The target is a predicted bacterial NTP pyrophosphohydrolase of the NUDIX family.

Target sequence: MKNSAGLLIYRNIDNRIEVFLVHPGGPFWKNKDAASWSIPKGEFEEGEDPLEAAKREFSEETNLEVPEGKLVALEPVKQPSRKIVHVWYLKGNLDDSLIRSNMFELEWPPKSGKMQEFPEVDKANWYSLGEAKYKIHKGQIAIIEQLEKALGLQPIMPLSEAENTRQGSLF

Starting binder sequence: QLSPEEIELFKNMLEFYRATKSGGGSKAAKKYLSSFDDFIVFNMERYFEENPGVNVEDLTEDELEEINDEIMQ

Predicted starting complex, target first:
Amino acid sequence: MKNSAGLLIYRNIDNRIEVFLVHPGGPFWKNKDAASWSIPKGEFEEGEDPLEAAKREFSEETNLEVPEGKLVALEPVKQPSRKIVHVWYLKGNLDDSLIRSNMFELEWPPKSGKMQEFPEVDKANWYSLGEAKYKIHKGQIAIIEQLEKALGLQPIMPLSEAENTRQGSLF
Amino acid sequence: QLSPEEIELFKNMLEFYRATKSGGGSKAAKKYLSSFDDFIVFNMERYFEENPGVNVEDLTEDELEEINDEIMQ
Repeated sequence: MKNSAGLLIYRNIDNRIEVFLVHPGGPFWKNKDAASWSIPKGEFEEGEDPLEAAKREFSEETNLEVPEGKLVALEPVKQPSRKIVHVWYLKGNLDDSLIRSNMFELEWPPKSGKMQEFPEVDKANWYSLGEAKYKIHKGQIAIIEQLEKALGLQPIMPLSEAENTRQGSLF
Repeated sequence: QLSPEEIELFKNMLEFYRATKSGGGSKAAKKYLSSFDDFIVFNMERYFEENPGVNVEDLTEDELEEINDEIMQ
């Protein structure tokens, strides 16, 4: 069973709740925007505390400090692959323009012999809850919904330019 | 209808998935695969289980579009 841990950081700006999301780097994700963003998260191995793993992954992906504040565990999210995502949320503020992600090396294209270097995260942004539901991986929408419940909010429908009209283009 | 660039990217993704799952994938490749939506990865796994002898390099653009519709929807 695989485990991931991550942080859902939110802020309240002018009575609007926003969440901090990151966009995965690499050749597949470069030109995808809808349903491709994520909370900062990563896999961890047996023996590592899940909250410490969440903080470590946040630092590796963004090179930002975790905001000070109360960390509150959400119910873990079980995904179709049986991966378990452990999430803590906290209220905080971050400058998304200051991210600097660790790099990784990958043979790309496959079987080409070309080793290329990519950032683990290539951008970050703050999104309102509705925007976040449009931007985030479908398997993580439940994480946003748990935050809404924790904050006493009514569920908010996804928001997008042209309302989910990113037609059948899967990339 | 996918562009030629999107078709090539999808073909590379299928080959990347297969190579990484065959046990020859690097730690970085396995970590990068874990960045994919679990829904997509699950559907790729099912596709290759149902098509064990498939050679991705021999798939036509029409076949790749059909597979893309199955996996990515």

All structures and binding outcomes here are computed, not measured.

## Step 1: F16V, S34E, F36L, D38E

Binder F16 contacts target L106 and W108, S34 meets target E43, F36 rests on target F28 and W29, and D38 forms a salt bridge with target K83. In this variant, predicted binding is far weaker than in the parent sequence. V16 loses L106, E38 loses K83, and E34 puts a negative charge beside E43. Any of these may contribute.

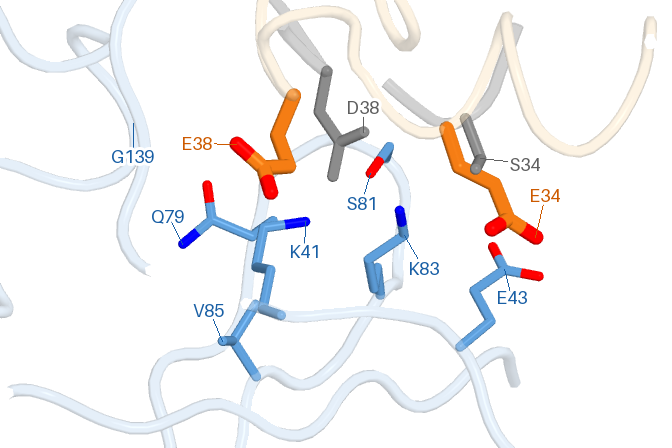
D38E and S34E near target E43, Q79 and K83, with old side chains gray, new ones orange and target residues blue. Here and below, any dashes link polar atoms that lie close in one sampled model; the text goes by what most predictions agree on, which may be fewer bonds.

## Step 2: F10M, K31V, D38Q, F42M

Binder F10 touches target F171 and F42 grazes target P80, while K31 pairs with target E57 and E120, and D38 with target K83. The predicted affinity trails far behind that of the parent sequence. No reliable pose emerges, perhaps because the charges behind those salt bridges are gone.

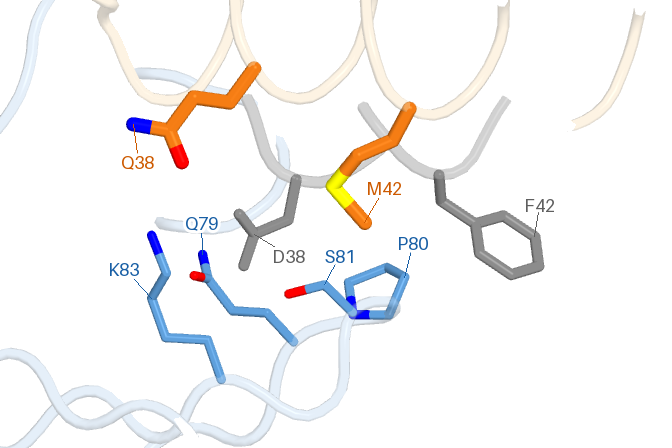
D38Q and F42M laid onto the parent pose, near target P80 and K83.

## Step 3: F36W, D38E

Binder F36 lies against target F28 and W29, and D38 against target Q79, S81 and K83. Swapping in these mutations is expected to leave a much weaker binder. Its placement is uncertain. Both mutations keep the chemistry but add size, so fit may matter at either site.

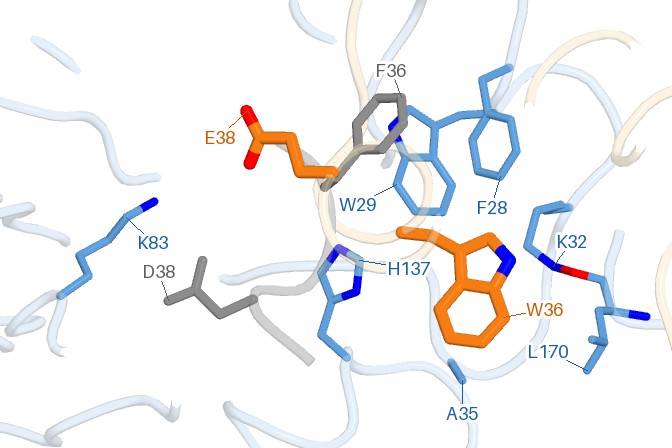
F36W and D38E laid onto the parent pose, near target F28, W29 and K83.

## Step 4: F10L, S34A, D37G, F42Y

Binder D37 hydrogen-bonds to target H137 and the K138 backbone; F10, S34 and F42 meet target F171, E43 and, faintly, P80. With these mutations, the binder is predicted to greatly underperform the parent sequence. The pose shifts: Y42 reaches target P80 and K138, but L10, A34 and G37 hold no steady contact. Losing D37's hydrogen bonds is one plausible cause.

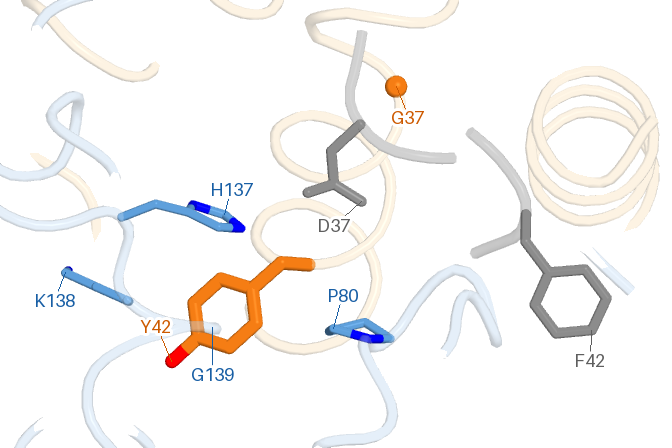
F42Y and D37G near target P80, H137 and K138, with the old binder laid onto the new pose.

## Step 5: M13T, E15G, K31R, Q73L

Binder M13 contacts target F28 and Q73 target L170; E15 pairs with target K111, and K31 with target E57 and E120. The variant is expected to bind far less avidly than the parent sequence. Its contacts cannot be placed reliably. Threonine offers less hydrophobic reach, and glycine may destabilize the first helix.

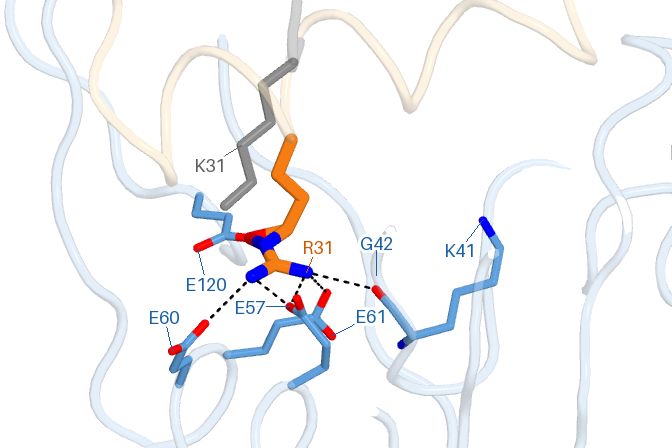
K31R near target E57, E60 and E120.

## Step 6: S34R

Binder S34, in the second helix, sits against target E43. The variant is predicted to associate about as readily as the parent sequence, which is retained. R34 forms a salt bridge with E43 but also approaches target K2, so attraction and repulsion may cancel.

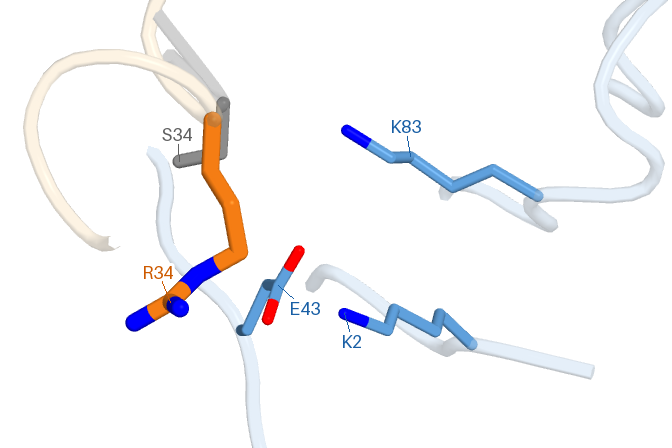
S34R near target K2, E43 and K83.

## Step 7: F16R, K31W, F39M, F42N

Binder F16 contacts target L106 and W108, K31 pairs with target glutamates, and F39 and F42 skim target P80. In this variant, modelled binding is far weaker than in the parent sequence. There is no dependable pose. A charge facing a hydrophobic patch and an aromatic ring facing an acidic one are both possible mismatches.

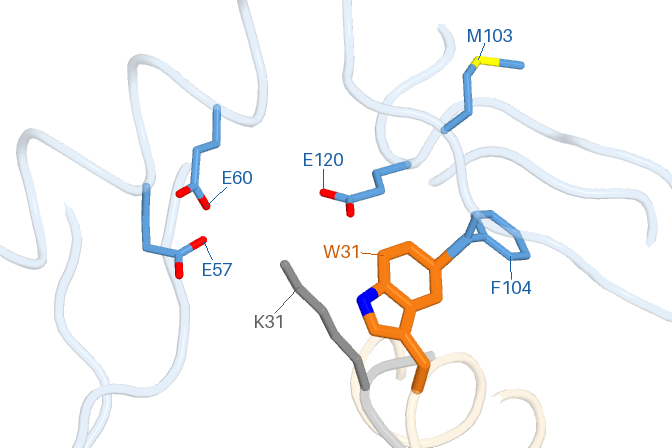
K31W near target E57, E60, F104 and E120.

## Step 8: A28Y, Y32N, S34N, F36V

Binder Y32 nestles among target G26, P27, W29, F104 and L106. F36 contacts target F28 and W29, S34 meets target E43, and A28 grazes target E105. The computed affinity falls far short of the parent sequence's. The pose is unresolved, though removing the rings at 32 and 36 probably costs substantial packing.

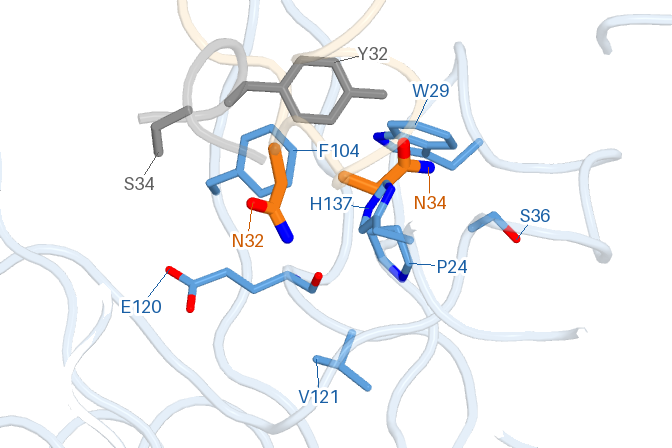
Y32N and S34N laid onto the parent pose, near target W29 and F104.

## Step 9: F10I, D37M

Binder F10 touches target F171, and D37 hydrogen-bonds to target H137 and K138. Swapping in this pair is predicted to leave a much weaker binder. The pose shifts, with I10 only brushing target F28 and M37 finding no steady partner. This echoes step 4, but both steps alter positions 10 and 37, so neither position is isolated.

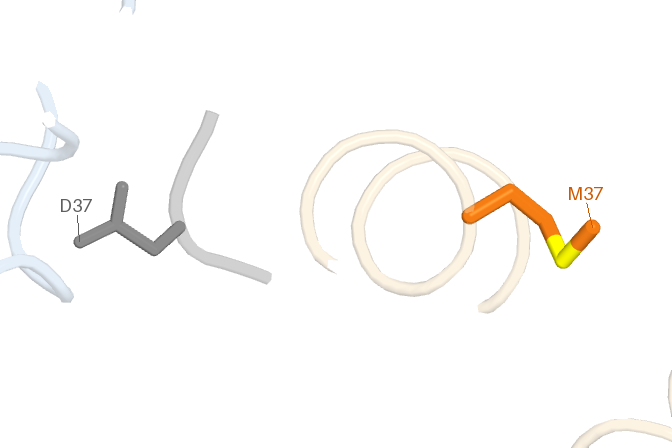
D37M with the old binder laid onto the new pose and no target residue close enough to draw.

## Step 10: F39Y

Binder F39, in the third helix, only grazes target P80. With F39Y included, the binder is predicted to outbind the parent sequence, and it becomes the new parent. Y39 settles against target P80, K138 and G139. Binder D37, D38 and Q73 gain hydrogen bonds to target G139, S81 and K138, respectively, although S35 loses its bond to target W29. The added hydroxyl likely helps seat the ring on these partly polar surroundings.

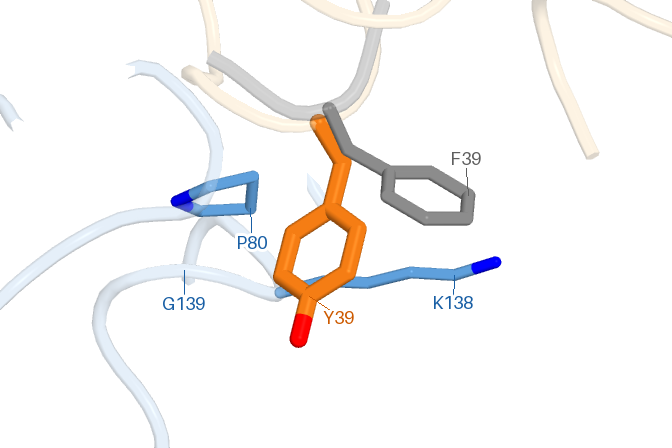
F39Y near target P80, K138 and G139.

## Step 11: F16Y, Y39N

Binder F16 contacts target L106 and W108, and Y39 covers target P80, K138 and G139. The variant is expected to bind less avidly than the parent sequence. Y16 keeps the same partners, whereas N39 hardly reaches its own, suggesting that polarity at 39 cannot replace the ring.

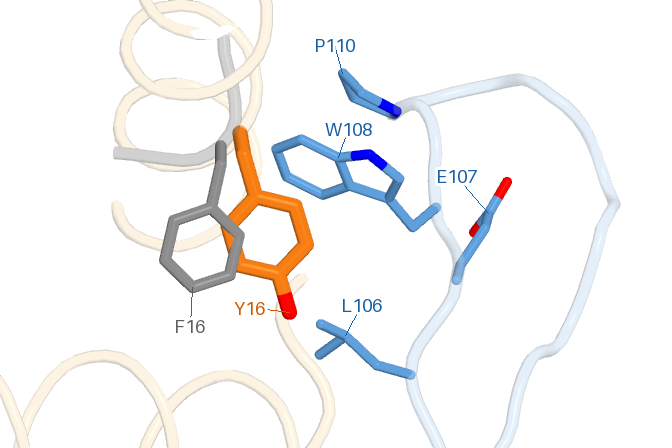
F16Y near target L106 and W108.

## Step 12: K31R, D37F, D38S, Y39H

Binder K31 pairs with target E120, D37 bonds to the target backbone at K138 and G139, D38 bonds to target S81, and Y39 covers target P80. The variant is predicted to associate less readily than the parent sequence. R31 adds salt bridges to target E57 and E60, F37 meets target F28, W29 and F171, and H39 turns to target W29 and H137. S38 makes only glancing contact. The gains apparently fail to offset the lost aspartate hydrogen bonds and tyrosine packing.

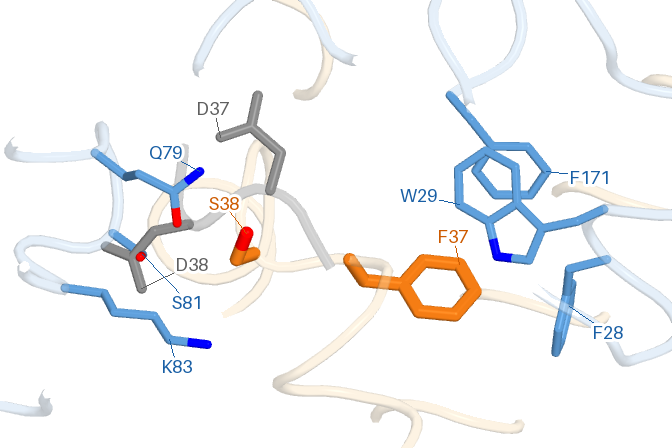
D37F and D38S near target F28, W29 and S81, with the old binder laid onto the new pose.

## Step 13: A19K, S34A

Binder A19 has no steady contact, while S34 touches target E43 and bonds through its backbone to target K83. In this variant, predicted binding is stronger than in the parent sequence, and both mutations carry forward. K19 forms a salt bridge with target E107, and binder E57 gains one with target K111. A34 keeps serine's contacts, so the new charge pairs are the likelier cause, though neither mutation is tested alone.

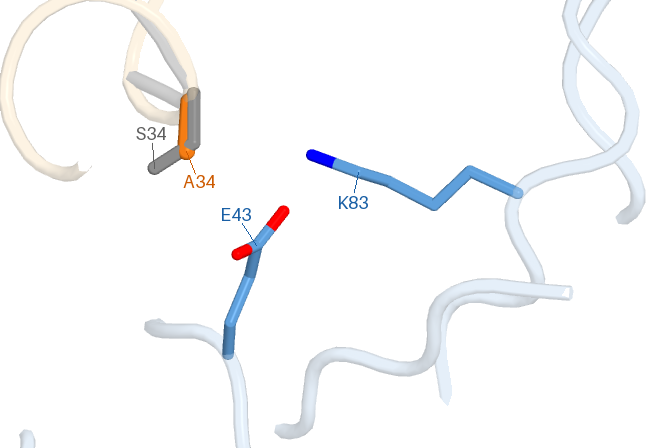
S34A near target E43 and K83.

## Step 14: Q1S

Binder Q1, at the N-terminus, has no lasting contact with the target. The predicted affinity with Q1S roughly equals that of the parent sequence, which is retained. S1 also lacks a partner, which probably explains the indifference.

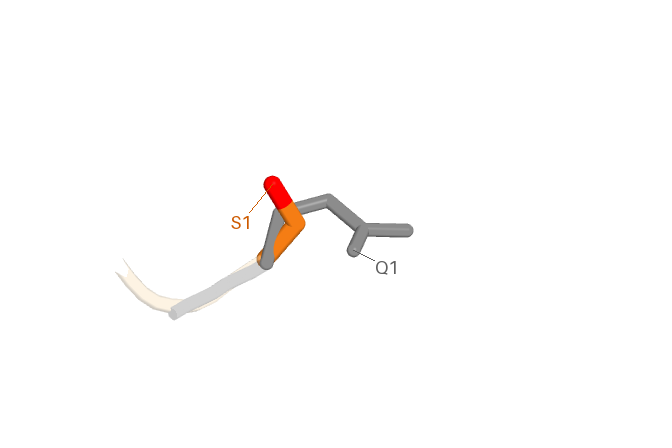
Q1S, with no target residue close enough to draw.

## Step 15: N12Y, E15Q, E57D, I71V

Binder N12 touches target W108 and P110, binder E15 and E57 pair with target K111, and I71 has no steady contact. Swapping in these mutations is predicted to give a stronger binder, and all are kept. Y12 spans target W108, P109 and P110. D57 retains its salt bridge, Q15 loses its own, and V71 remains unengaged. Aromatic packing against tryptophan and prolines may drive the gain, but the mutations are not separated.

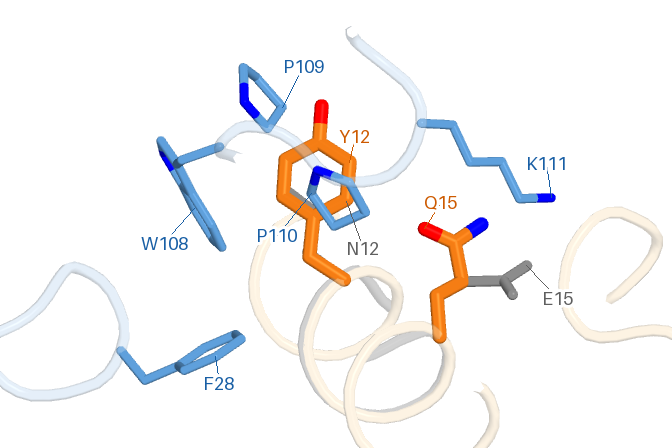
N12Y and E15Q near target W108, P109, P110 and K111.

## What the predictions favor

The best design carries N12Y, E15Q, A19K, S34A, F39Y, E57D and I71V. Its interface is confidently modelled, and it is predicted to bind far better than the start.

Final sequence: QLSPEEIELFKYMLQFYRKTKSGGGSKAAKKYLASFDDYIVFNMERYFEENPGVNVDDLTEDELEEINDEVMQ

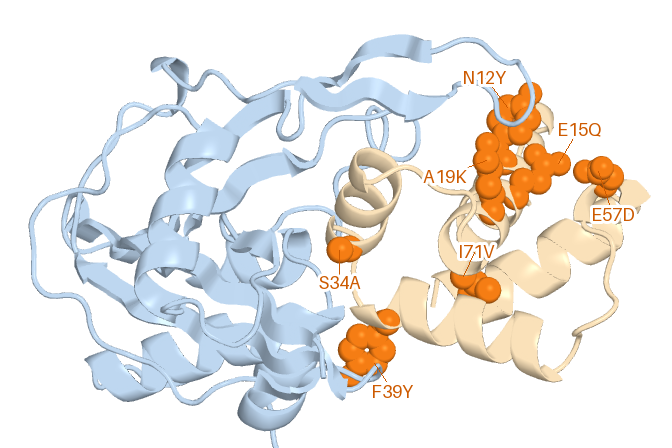
The final complex, with the target pale blue, the binder pale orange and mutated side chains as orange spheres.

The predictions favor a hydrophobic core, with binder L9, M13, F16, Y32 and F36 covering target F28, W29, F104, L106 and W108. Tyrosine at 39, against target P80, K138 and G139, is the only gain traced to a single mutation; tyrosine at 12 appears to suit target W108 to P110.

Around that core, they favor aspartates at binder 37 and 38 for hydrogen bonds to target K138, G139 and S81. Positive side chains at binder 19 and 31 complement target glutamates, and an acid at binder 57 complements target K111. Position 34 tolerates serine, alanine or arginine.

Changes to avoid, all inferred from combined mutations, are removing rings at binder 10, 16, 32, 36 or 39, replacing D37 or D38, and placing an acid beside target E43.